Student: The target is an anti-sigma factor antagonist from Saccharomonospora: MACTKDDLDLLVERPVAGLVVIRVAGEIDILGAPTLRRCIESCVAGASALVLDLSGTTFFGAAGLSVLVRTSALVERRHVRWALVCPTAVLRPLRVTDLDRELPVCTDFAEAVAVAASPALS

The starting binder is a nanobody: EVQLVESGGGVVQPGGSLRLSCAASGFGFEFFIMAWYRQAAGIERELIASIDFEGDTNYVDSVKGRFTISRDNSENTMYLQMNSLRAEDTGLYYCARIRRLRGVADYWGQGTLVTVSS

This is the structural model for those sequences.
């Protein structure tokens, strides 16, 4: 099911049991960030693993960084493994803030799925 | 370059108050867990208070009710309000940045000296 709000599109997929993939397209600013946050919170309930695919993200500001930090805390509390697919528009803010070493950053989807779907799911 | 600079230490009487500040730069301050440690002479540094990116706080028992940690993300500054000071509070107070939710500090300030004596 696709979620569209302002300049942000979210697509939620469940390709295998326990894995949730959220694909993001558009802008994650102060208007779009709450929509993404709520989608993540909903999807993490009952999940074993999360891949947040930010490949289609065209703008990513401080509000987006806040969503990622909150997601990190949430998945830890829920014992959900996760990974991020980060394009340049997302990597740059992460590096400037020194957050790229605190989050499970991947460059492509296959890598992210491998990181998120580790042995803890067996 | 990550920098943490403490200030506000000094000499006070027992029962007095001090407010410490930690000015941070070179990283996304608002997204990190920050902490205060203290070091008395001859003892290793001890964690006394921490504050996470959501503003949730934790304290060791010896300072609960007397010390308050806070942060101002718009000023990239963390504070420690110390009330009802005791002689055993004397020591060097360090600001630290914490990797992940808790545990290991990866950056420290230079320390600011607090002396509680009559």
């Amino acid at each position: 099911m696709a979620c569209t709000k302002d300049d942000l599109d979210l697509l939620v997929e469940r390709p295998v049991a326990g894995l949730v993939v959220i694909r993001v397209a558009g802008e994650i600013d102060i208007l779009g960030a709450p929509t993404l946050r709520r989608c993540i919170e909903s999807c993490v309930a009952g999940a074993s693993a999360l891949v947040l695919d930010l490949s289609g993200t065209t703008f990513f500001g401080a509000a987006g960084l806040s969503v990622l930090v909150r997601t990190s805390a949430l998945v830890e509390r829920r014992h959900v493994r996760w990974a991020l697919v980060c394009p340049t528009a997302v990597l740059r803010p992460l590096r400037v803030t020194d957050l790229d070493r605190e989050l499970p950053v991947c460059t492509d989807f296959a890598e992210a799925v491998a990181v998120a779907a580790s042995p803890a799911l067996s | 370059e990550v920098q943490l600079v403490e200030s506000g230490g000094g000499v006070v009487q027992p029962g007095g108050s001090l407010r410490l500040s930690c000015a941070a730069s070179g990283f996304g301050f608002e997204f990190f867990i920050m902490a205060w440690y203290r070091q008395a002479a001859g003892i290793e540094r001890e964690l006394i208070a921490s504050i996470d990116f959501e503003g949730d706080t934790n304290y060791v028992d010896s300072v609960k009710g007397r010390f308050t940690i806070s942060r101002d993300n718009s000023e990239n500054t963390m504070y420690l309000q110390m009330n009802s000071l005791r002689a055993e509070d004397t020591g060097l107070y360090y600001c630290a940045r914490i990797r992940r939710l808790r545990g290991v500090a990866d950056y420290w300030g230079q320390g600011t000296l607090v002396t509680v004596s009559s």

Where do they meet?

Tutor: At a mostly helical site. The binder's Phe31, Phe32 and Phe53 cover a patch that includes target Leu65, Val69 and Leu99. Binder Glu54, Arg97 and Arg99 form salt bridges with target Arg70, Asp98 and Glu102, respectively. Numbering is sequential along each chain, without an antibody scheme. All structures and binding changes here are computed predictions, not observations.

Student: Does Arg99→Tyr in CDR3 retain, exceed or fall short of the starting design's binding?

Tutor: It is predicted to fall short. Tyrosine keeps the hydrogen bond to the backbone of target Arg101, but only rests against Glu102, where arginine forms a salt bridge. The charge probably matters. The start remains the incumbent, the best design so far.

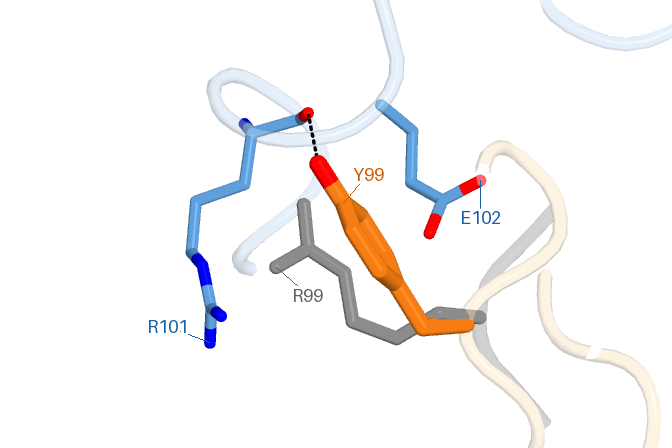
Arg99→Tyr beside target Arg101 and Glu102, with the old side chain gray, the new one orange and target residues blue. The close-ups each come from a single predicted structure, whose polar contacts are dashed; the description keeps to bonds found in a majority of the models.

Student: What happens to binding with Phe53→Tyr/Arg100→Tyr?

Tutor: It likely goes down. In CDR2, position 53 keeps target Val69 and Arg70 but loses Ala73. In CDR3, Tyr100 keeps a backbone hydrogen bond to target Glu102 and adds packing against Val69, Leu99 and Glu102, while binder Phe31 gains target Ala62. The added contacts don't explain the decline, and neither substitution can be blamed alone.

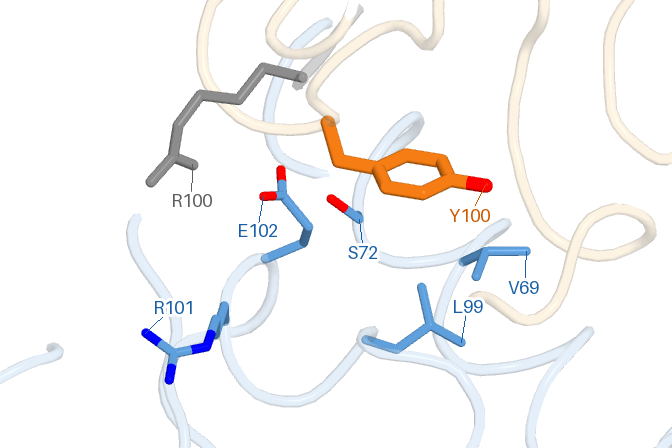
Arg100→Tyr among target Val69, Ser72, Leu99, Arg101 and Glu102.

Student: Is Gly28→Thr in CDR1 harmful or helpful to the complex?

Tutor: Very harmful, by prediction. Gly28 makes a backbone-to-backbone hydrogen bond with target Thr97, and the variant cannot be placed reliably. Perhaps that close approach needs glycine's small size or flexibility.

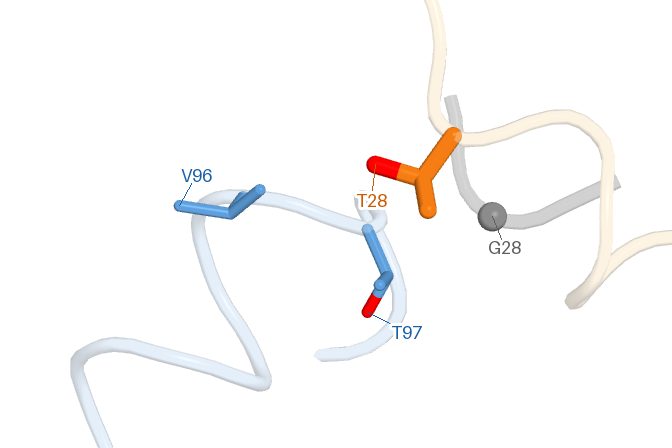
Gly28→Thr near target Val96 and Thr97.

Student: In which direction does Leu101→Ile in CDR3 push binding?

Tutor: Upward in the model, so this design becomes the incumbent. Leucine has no stable target contact, and isoleucine only grazes target Glu102. Its branching near the backbone might steady the loop, but the contacts explain little.

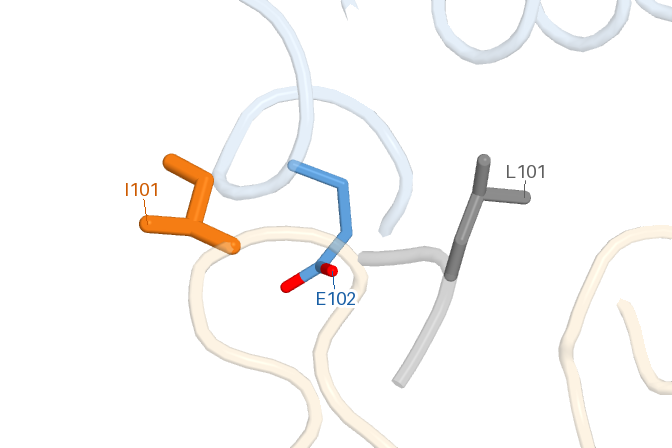
Leu101→Ile near target Glu102, with the old binder laid onto the new pose.

Student: Does Ile33→Thr/Gly103→Lys match, exceed or fall short of that incumbent?

Tutor: It exceeds it in predicted binding, and both substitutions carry forward. Position 33 in CDR1 has no lasting target contact either way. Lys103 in CDR3 forms a salt bridge with target Glu76 that glycine cannot make, and binder Arg100 gains a hydrogen bond to target Ser72. The charge pair is a plausible contributor, though neither substitution is tested alone.

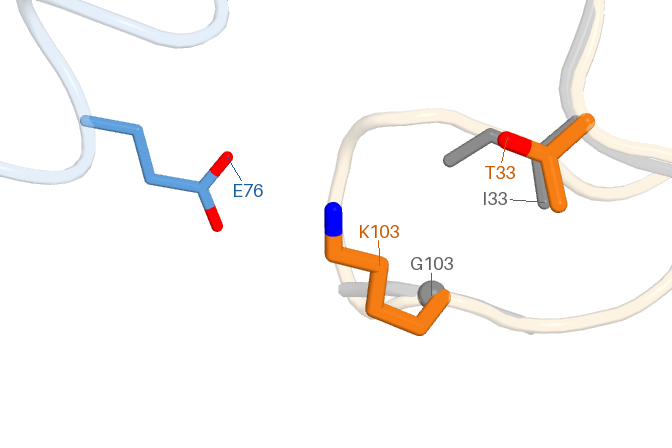
Ile33→Thr/Gly103→Lys with target Glu76.

Student: What does Phe27→Trp in CDR1 do to binding?

Tutor: It is expected to drop. Phenylalanine brushes target Val96, Thr97 and Asp98, whereas tryptophan brushes only the first two. The larger ring may fit the loop less well, but such light contacts are thin evidence.

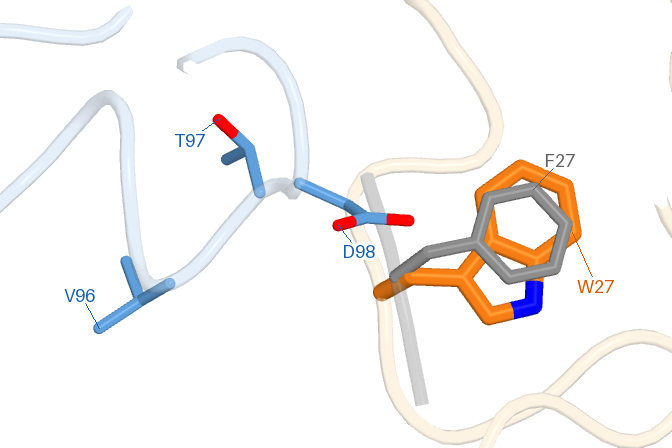
Phe27→Trp beside target Val96, Thr97 and Asp98.

Student: Does Phe53→Glu help or harm?

Tutor: It harms predicted binding. Phenylalanine lies against target Val69 and Arg70. Glutamate keeps only Val69 and forms no salt bridge with Arg70, suggesting that this spot prefers a broad nonpolar surface to an opposite charge.

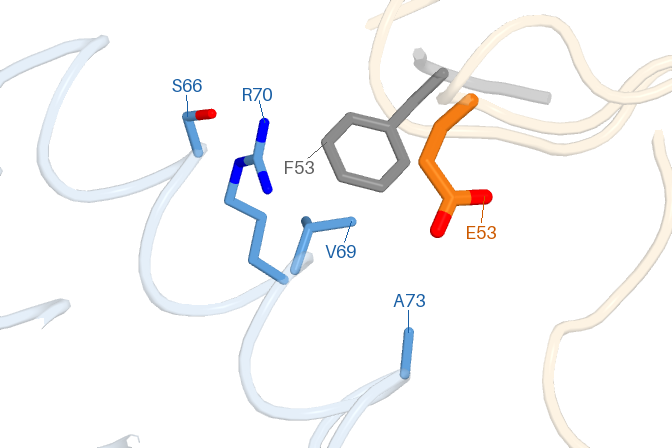
Phe53→Glu with target Ser66, Val69, Arg70 and Ala73.

Student: Which way does Arg100→Phe move binding?

Tutor: Upward, by prediction, giving a new incumbent. Arginine hydrogen-bonds to target Ser72 and leans on Ser72 and Ala73. Phenylalanine keeps the backbone bond to target Glu102 and nestles against Val69, Ser72, Leu99, Glu102 and Leu103. Covering those hydrophobic side chains probably outweighs the lost hydrogen bond. A close approach of like charges, binder Arg97 and target Arg101, also disappears.

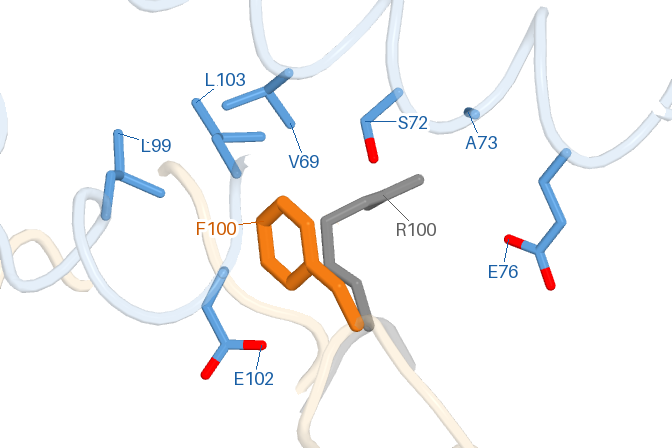
Arg100→Phe among target Val69, Ser72, Ala73, Glu76, Leu99, Glu102 and Leu103.

Student: Does Arg99→His retain the incumbent's binding, exceed it or fall short?

Tutor: It falls far short in the model. Arginine both packs against target Glu102 and pairs with its charge. Histidine, shorter and mostly neutral, hardly reaches it, which probably explains the loss.

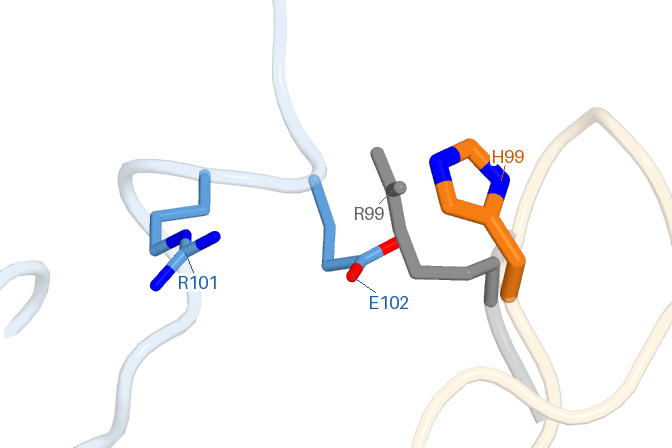
Arg99→His beside target Arg101 and Glu102.

Student: What happens with Arg99→Tyr/Phe100→Tyr?

Tutor: Predicted binding drops sharply. Tyr99 lies against target Glu102 without the salt bridge. Tyr100 loses phenylalanine's packing and backbone bond, and just skims Glu102. Its hydroxyl might suit the patch poorly, but Tyr100 does pack there in the earlier pair, so the cause may lie in the combination.

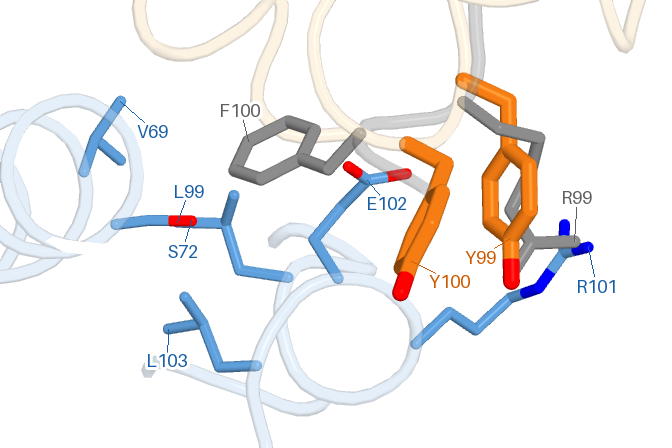
Arg99→Tyr/Phe100→Tyr with target Val69, Ser72, Leu99, Arg101, Glu102 and Leu103.

Student: Is Gly28→Thr/Phe32→Arg, both in CDR1, helpful or harmful?

Tutor: Severely harmful, the model suggests. In the incumbent, Gly28 bonds to target Thr97, and Phe32 covers target Asp98, Leu99 and Glu102. The variant has no trustworthy pose. Gly28→Thr alone has that effect too, so arginine's share is unknown.

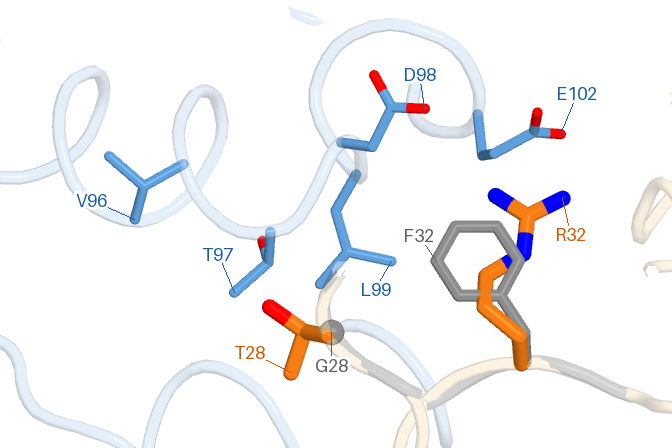
Gly28→Thr/Phe32→Arg laid onto the earlier design's pose, near target Val96, Thr97, Asp98, Leu99 and Glu102.

Student: Where does Gly28→Leu push binding?

Tutor: Far downward, by prediction. No dependable arrangement emerges, so the fate of the bond to target Thr97 cannot be read. A nonpolar side chain seems no more welcome than threonine.

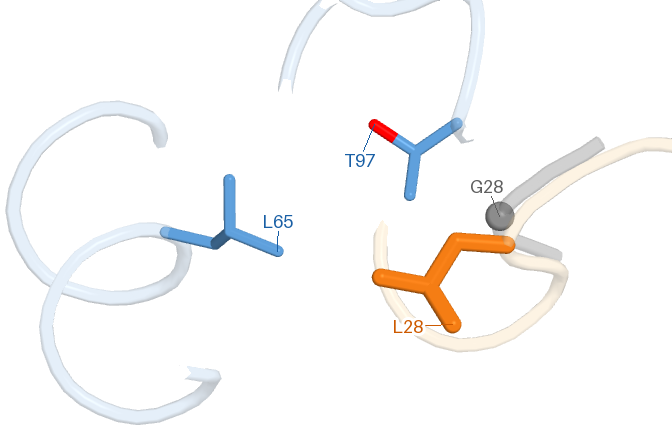
Gly28→Leu near target Leu65 and Thr97.

Student: Does Gly28→Glu equal, beat or trail the incumbent?

Tutor: It trails far behind in computed binding, and its placement is again uncertain. Polar, nonpolar and charged replacements all fare badly, which points to limited room or a backbone shape needed beside target Thr97.

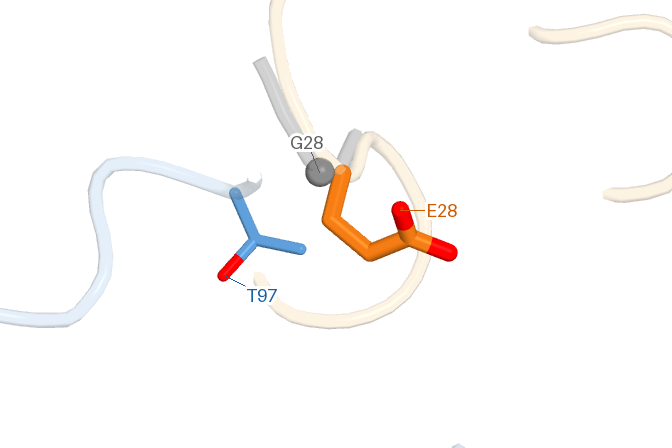
Gly28→Glu near target Thr97.

Student: What becomes of binding with Phe32→Asn?

Tutor: It likely falls steeply. The small, polar asparagine loses the ring's hold on target Asp98, Leu99 and Glu102. Binder Asp106 gains a salt bridge to target Arg101, but binder Arg97 and Arg99 also come near that positive charge. Lost packing and repulsion may both contribute.

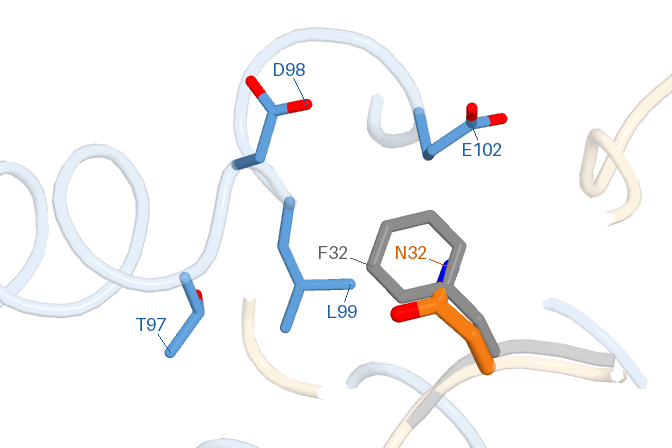
Phe32→Asn with target Thr97, Asp98, Leu99 and Glu102.

Student: Does Phe53→Gly/Tyr107→Ile harm or help the complex?

Tutor: It is predicted to harm it. Glycine gives up the packing against target Val69 and Arg70, and Ile107 in CDR3 loses tyrosine's faint contact with target Arg101. That fits a useful ring at 53, though either substitution could matter.

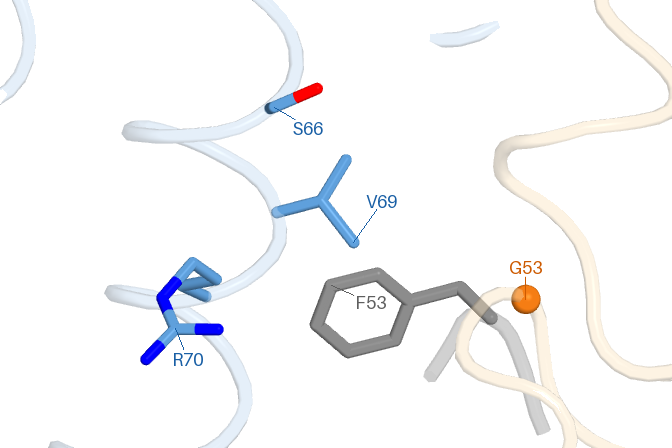
Phe53→Gly beside target Ser66, Val69 and Arg70.

Student: In which direction does Arg97→Asp in CDR3 take binding?

Tutor: Strongly downward in the model. Aspartate loses the salt bridge to target Asp98, and binder Phe32 loses its contact there too. Binder Arg99 now pairs with Asp98, binder Ile101 packs against target Glu102, and binder Asp106 no longer crowds that glutamate, but these shifts apparently cannot compensate.

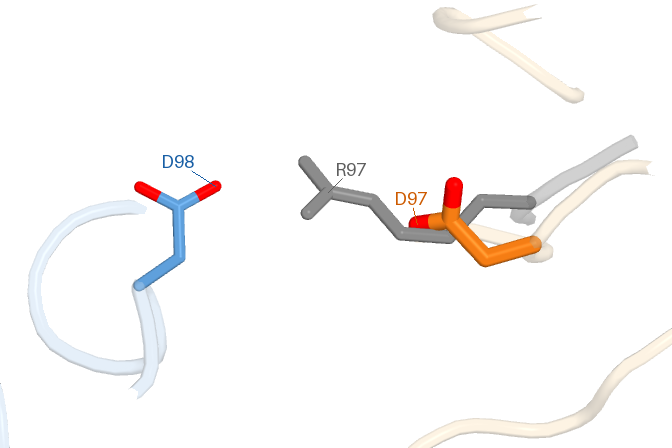
Arg97→Asp near target Asp98.

Student: Does Arg97→Ser retain, exceed or fall short of the incumbent's binding?

Tutor: It is predicted to fall far short. Serine also loses the bridge to target Asp98 and makes no stable contact in its place. Since serine is neutral, losing arginine seems costly even without reversing the charge.

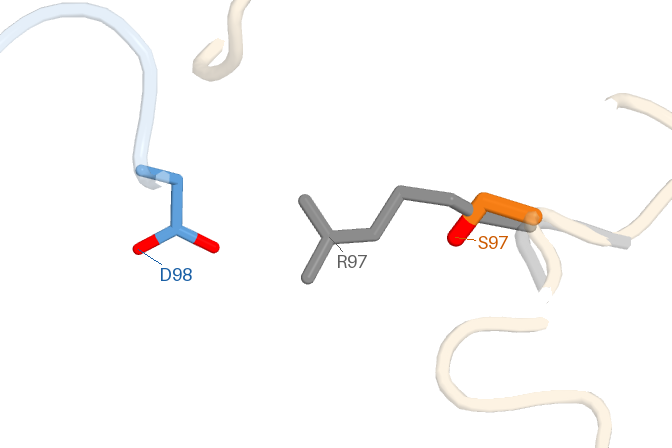
Arg97→Ser near target Asp98.

Student: Which design ranks best overall?

Tutor: The one carrying Ile33→Thr/Arg100→Phe/Leu101→Ile/Gly103→Lys, which has a confidently modelled interface and far better predicted binding than the start: EVQLVESGGGVVQPGGSLRLSCAASGFGFEFFTMAWYRQAAGIERELIASIDFEGDTNYVDSVKGRFTISRDNSENTMYLQMNSLRAEDTGLYYCARIRFIRKVADYWGQGTLVTVSS

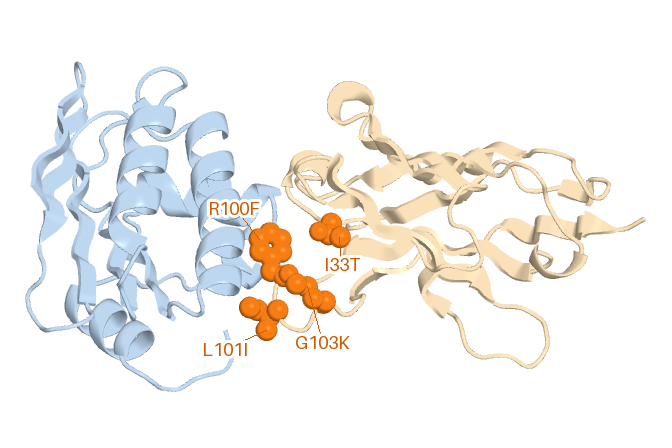
The whole final complex, with the target pale blue, the binder pale orange and side chains that differ from the start as orange spheres.

Student: What does this target want from a binder?

Tutor: The predictions favor an aromatic core bordered by complementary charges. Binder phenylalanines at 31, 32, 53 and 100 cover the surface around target Val69 and Leu99. Binder Arg97, Arg99 and Lys103 pair with target Asp98, Glu102 and Glu76, and binder Glu54 with target Arg70. Support for Phe31 and Glu54 comes from contacts alone, and Lys103 is tested only alongside Thr33. Glycine is favored at binder position 28, for its backbone approach to target Thr97, and isoleucine over leucine at 101, for less clear reasons.

The same predictions argue against adding a side chain at 28, enlarging Phe27 to tryptophan, trading the rings at 32 or 53 for small or polar residues, and giving up the long, positive side chains at 97 and 99.